# Designing a nanobody against a Diorhabda acylphosphatase

The target is acylphosphatase-1-like from Diorhabda.

Target sequence: MAEKLISVEFEVFGRVQGVLFGRYMMKAAKYLQVRGLITNTHRHSVKGVIEGRSSSIESMKWWLRKQGSPFSYIALTIFTDEKEIDQYTYKSFKVRA

Starting nanobody, numbered sequentially like the target: EVKLVESGGGLVQPGGSLRLSCAASGSLSSFDQAGWYRQTPGKQRDLVADIGFFGFTKYGDSVKGRFTISRDNTKNTVYLQMNSLKPEDTAVYYCYGIDSDDDEYWGQGTQVTVSS

A model of the two together, with the target as the first chain:
């Protein structure tokens, strides 16, 4: 039986812009086979969507709460709109400028 | 340019333990993932264990719970702790790494023999 496929939105606050957060997130996402996107916001945060199998999503959530890129500082991470989906809507994980 | 050298293989009795090491000549931190495959004569290589840049791991079904992969970036080394060894674990164990450009690097292999 395949694990459920999950979609969840996220926003990460802290020193997370200008620290290659998206590029390091892409490394984690590629390994975990998580798709989606990440973009900077105007308010000292990054936001986006992740899609993946439930176990991979839990690992990616841990990364977004506790790890981040090497020189980042994560002050707060918020997850919203978590839901089961029938199929991926993204082809890969993208960093949007 | 990056070379991977395995060590720690050998002959061990069933139920015993071995620790394999894989030393990288360059920086291990340049790899997005590294790990171990094993091969018996006449068969394809099978995944044993893999570890990602941030320490996430994957294991082959036959070794889950018995083997533990880890990495030490300060020593540029990946380790495979093999416990509760069985005769079917007998194989040549190959270290590998994959860098950020998706280039693959492989070691020469080290023989592990579990003899009843």

Nothing here was measured: all structures and effects on binding are model predictions.

## CDR2 and neighboring loops

Problem: What do the nanobody mutations D50E, G52D and K58D do?

Solution: They are expected to hurt badly, and no reliable pose emerges. Originally, D50 and K58 in CDR2 hydrogen-bond to and pack against target Y31, which G52 grazes. Crowding three acidic side chains around that ring may be unfavorable.

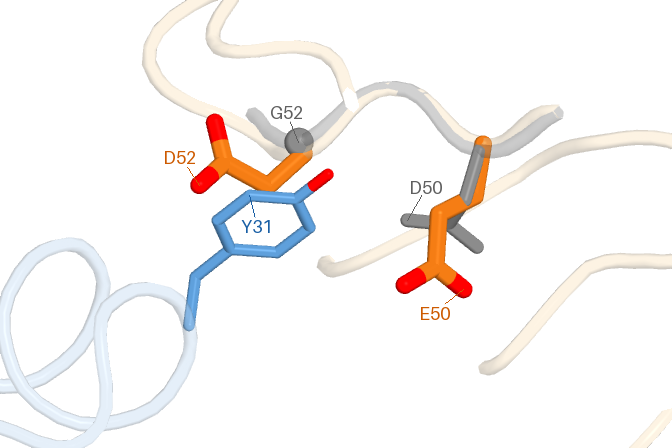
D50E and G52D overlaid on the earlier pose near target Y31, with old side chains gray, new ones orange and target residues blue. The close-ups each come from a single predicted structure, whose polar contacts are dashed; the description keeps to bonds found in a majority of the models.

Problem: How do F56W and S100E compare with the starting design?

Solution: The modelled interface improves, making this the running best. W56 keeps the backbone hydrogen bond to target Y31 and packing on Y31, L32, S59 and W63, gaining A28 while W62 drops away. In CDR3, S100 only brushed target K27, whereas E100 forms salt bridges with R23 and K27. The larger ring, the added charge or both could be responsible.

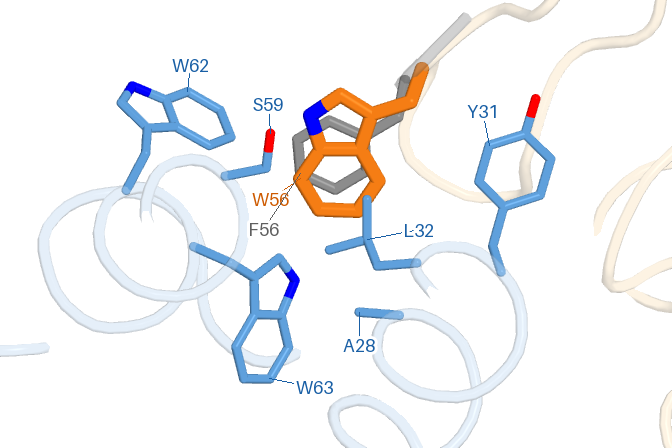
F56W among target A28, Y31, L32, S59, W62 and W63.

Problem: What follows from F54L with T57W?

Solution: The pair is predicted to impair binding severely, leaving placement uncertain. F54 packs against target Y24, A28, W63 and Q67, a largely aromatic patch that leucine may fill poorly. Position 57, scarcely in contact with target Y31, also becomes much bulkier.

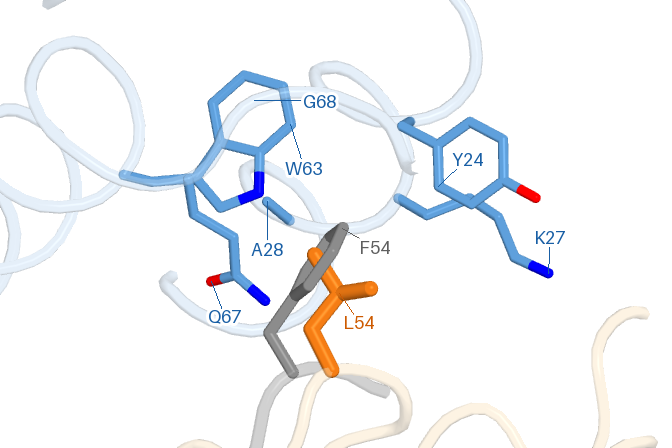
F54L near target Y24, K27, A28, W63, Q67 and G68.

Problem: What about D50W and I51M?

Solution: The modelled interaction gets much weaker, with no dependable pose. D50 hydrogen-bonds to target Y31, while I51 hardly reaches it. A bulky tryptophan probably cannot reproduce the small aspartate's bonding geometry.

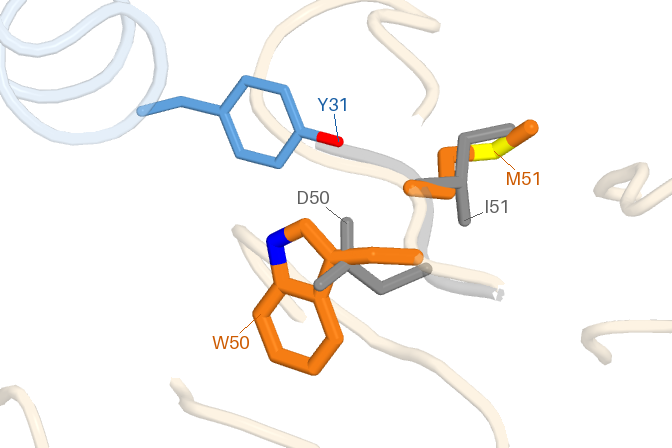
D50W and I51M overlaid on the earlier pose beside target Y31.

## The aromatic contacts

Problem: How does the design respond to Q33T, F53Y and I98Q?

Solution: These are expected to help, and all enter the running best. T33 in CDR1 still packs on target Y31, and Y53 on target Y24 and K27. Position 98 has no lasting target contact before or after. D50 regains packing on Y31, but the contacts otherwise explain little.

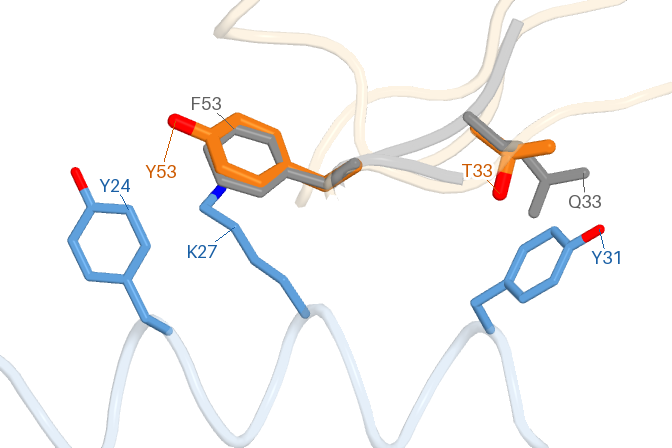
F53Y and Q33T with target Y24, K27 and Y31.

Problem: What happens with T33S and F54D?

Solution: The modelled interface deteriorates sharply, and the pose becomes unreliable. Serine lacks a methyl group that T33 may use against target Y31. Aspartate puts a charge where F54 meets target Y24 and W63, and burying it would probably be costly.

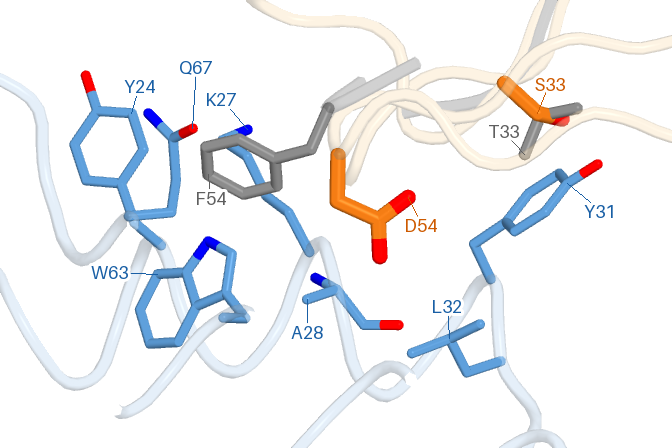
F54D and T33S overlaid on the earlier pose near target Y24, A28, Y31 and W63.

Problem: Where do Y53L and W56F lead?

Solution: They are predicted to impair binding greatly. L53 keeps target K27 but loses Y24, and F56 no longer reaches target A28. The nanobody also loses D32's packing on K27 and E100's backbone hydrogen bond to target K30. Both smaller side chains seem to cover less of the helical surface.

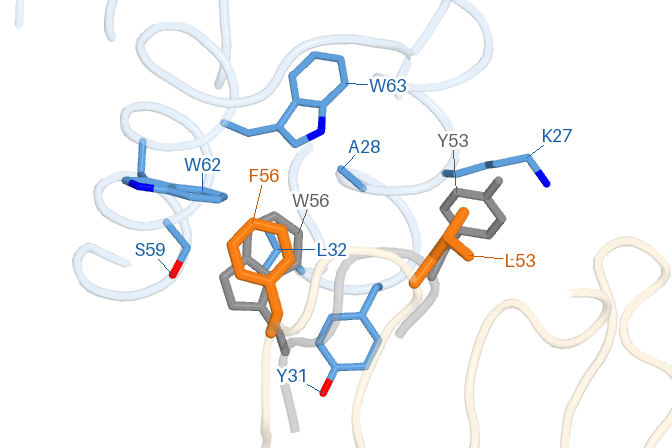
W56F and Y53L near target K27, A28, Y31, L32 and W63.

Problem: What is the effect of I51M, F54Y and E100D?

Solution: The modelled interaction gets far weaker, and no trustworthy pose remains. I51 has little target contact to lose. Tyrosine adds a hydroxyl that may not fit where F54 meets target W63 and Q67, and aspartate shortens E100's reach toward target R23 and K27.

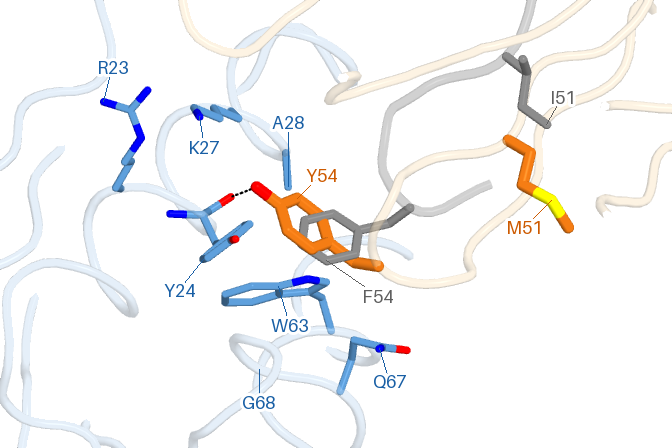
F54Y and I51M near target Y24, A28, W63 and Q67.

Problem: How do Y53I, F54V and E100L fare?

Solution: They are expected to hurt considerably, with the nanobody's placement unresolved. Both rings on target Y24 disappear, as does the charge paired with target R23 and K27. Hydrophobicity alone appears insufficient to replace them.

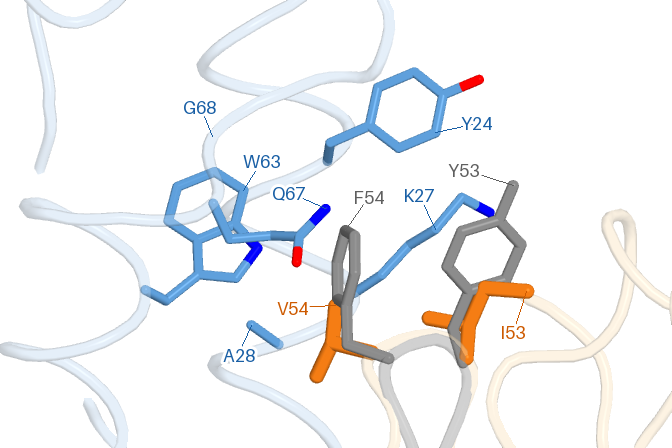
F54V and Y53I overlaid on the earlier pose near target Y24, K27 and W63.

## The charged edge and nearby positions

Problem: What comes of Y53F, T57K and E100I?

Solution: The modelled interface deteriorates markedly. F53 preserves packing on target Y24 and K27, and position 57 still only skims target Y31. I100 retains a backbone hydrogen bond to target K30, and D99 gains one, but both of E100's salt bridges vanish, along with D50's packing on Y31. The lost charge pairing is a plausible cause.

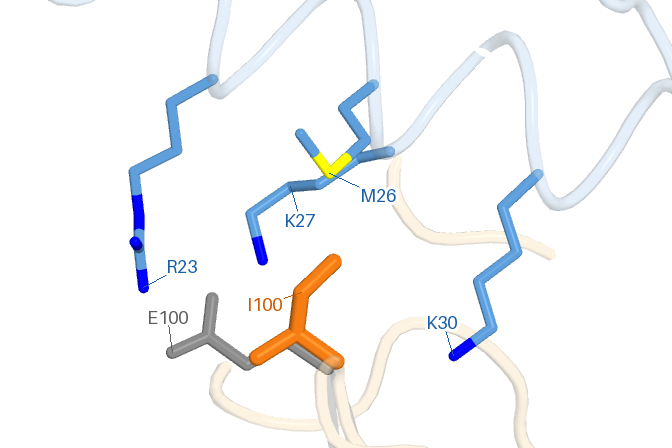
E100I beside target R23, M26, K27 and K30.

Problem: What do D32S and D50S change?

Solution: They are predicted to impair binding. S50 maintains packing and hydrogen bonding with target Y31, even adding a backbone bond. In CDR1, S32 still packs on target K27 but gives up the salt bridges to K27 and K30, and E100 loses its backbone bond to K30. New contacts from nanobody S29 and E100 to K27 apparently cannot compensate.

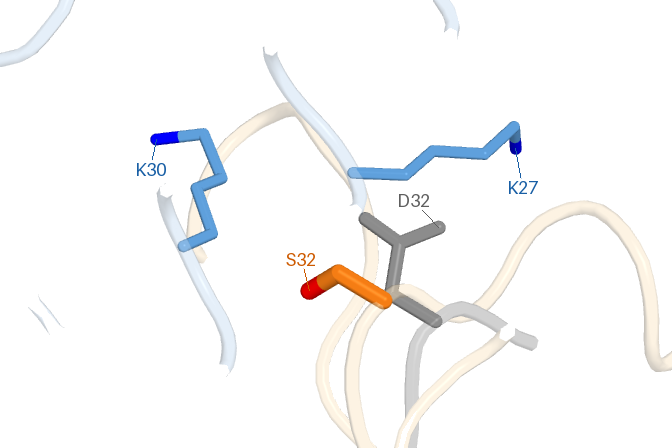
D32S beside target K27 and K30.

Problem: How does Y53Q work out with D102P?

Solution: The modelled interaction gets substantially weaker. Q53 holds target K27 but loses Y24, while P102 in CDR3 trades a salt bridge with target K30 for a glancing contact. F54 picks up K27, yet nanobody D32, T33 and D50 all lose packing, suggesting a wider loosening.

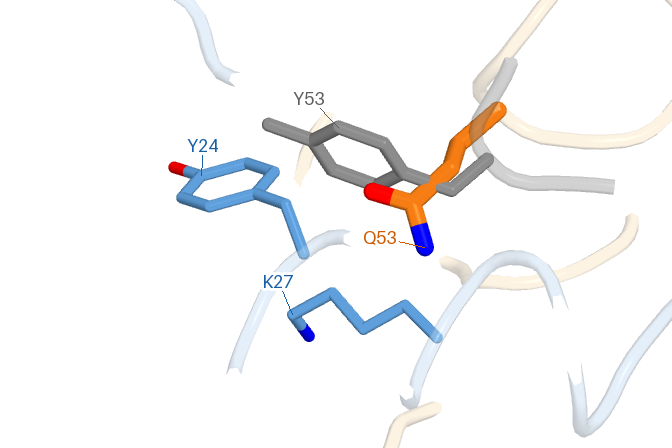
Y53Q beside target Y24 and K27.

Problem: What results from I51L and E100V?

Solution: The pair is expected to hurt greatly and yields no convincing pose. I51 only grazes target Y31, though it may support its own loop. Valine cannot form E100's salt bridges to target R23 and K27, and may suit that charged surface poorly.

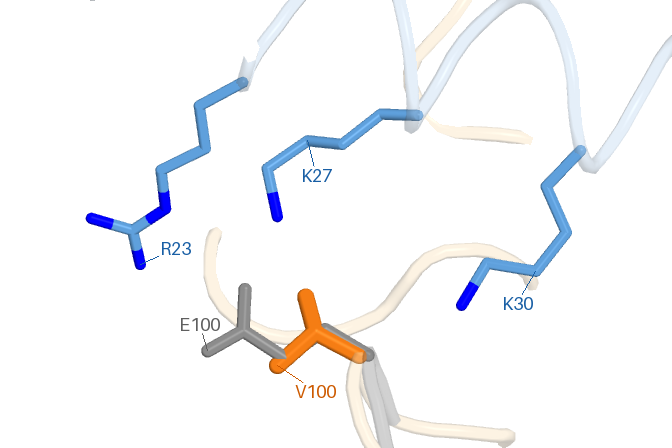
E100V overlaid on the earlier pose near target R23, K27 and K30.

Problem: What about combining Y53F, W56F and E100I?

Solution: The modelled interface deteriorates severely, with no clear pose. The rings facing target Y24 and Y31 revert to phenylalanines, which the starting design accommodated. That casts suspicion on isoleucine replacing the charge facing target R23 and K27, without isolating it.

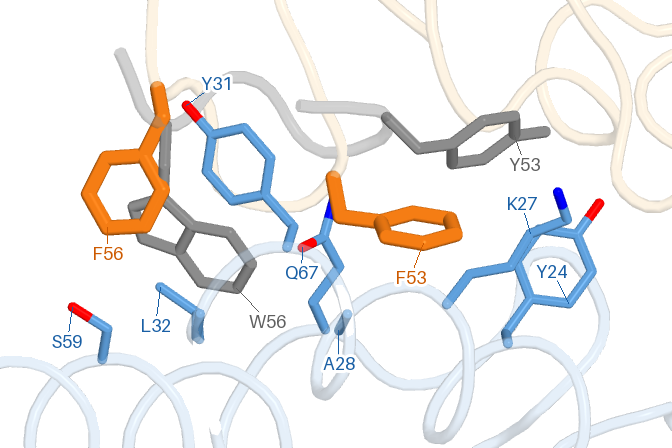
W56F and Y53F near target Y24, K27, A28, Y31 and L32.

Problem: What is the outcome of T33K, D50N and F54I?

Solution: They are predicted to impair binding heavily, and the pose is uncertain. Two contacts with target Y31 change, T33 becoming long and positive and D50 neutral, while F54's ring leaves target Y24 and W63. Any of these could unsettle the fit.

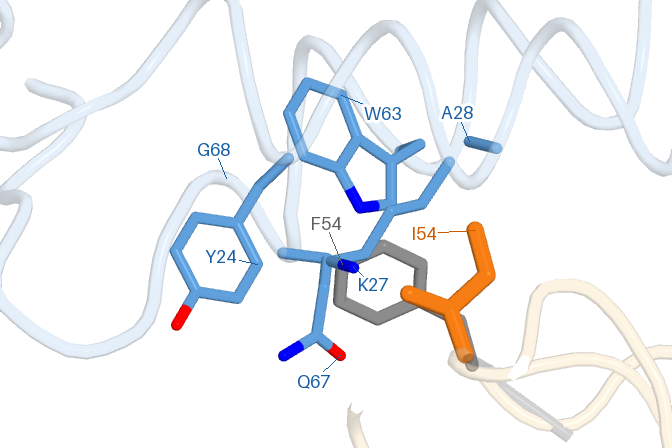
F54I overlaid on the earlier pose near target Y24, A28, W63 and Q67.

Problem: How do A34V and D102N perform?

Solution: The modelled interaction gets stronger, and both join the running best. Position 34 in CDR1 has no persistent target contact either way. N102 replaces the salt bridge to target K30 with a hydrogen bond, and the backbone bond to K30 shifts from E100 to D99. The contacts do not clearly explain the gain.

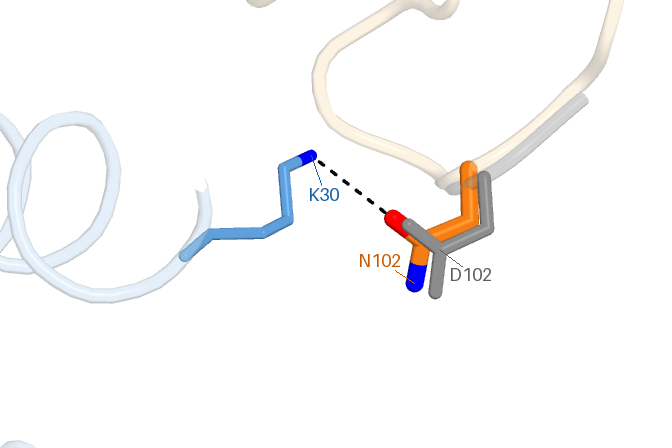
D102N beside target K30.

## What the target wants

The best design carries Q33T, A34V, F53Y, F56W, I98Q, S100E and D102N. It is predicted to bind far better than the start, with a confidently modelled interface.

Its sequence: EVKLVESGGGLVQPGGSLRLSCAASGSLSSFDTVGWYRQTPGKQRDLVADIGYFGWTKYGDSVKGRFTISRDNTKNTVYLQMNSLKPEDTAVYYCYGQDEDNDEYWGQGTQVTVSS

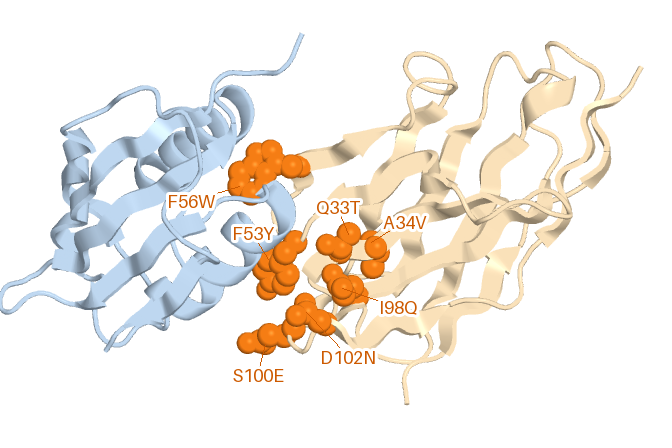
The final complex, with the target pale blue, the nanobody pale orange and side chains that differ from the start as orange spheres.

Because mutations came in groups, individual preferences are inferences. The predictions favor an aromatic CDR2: Y53 on target Y24 and K27, F54 against target Y24, A28, W63 and Q67, and W56 across target A28, Y31, L32, S59 and W63. Nanobody T33, D50 and K58 surround target Y31 with packing and hydrogen bonds.

They also favor acidic side chains at nanobody 32 and 100, facing target R23, K27 and K30, while a neutral hydrogen-bonding asparagine suffices at 102. They disfavor replacing F54, losing the ring at 53, putting a hydrophobic residue at 100, and crowding target Y31 with extra bulk or negative charge around position 50.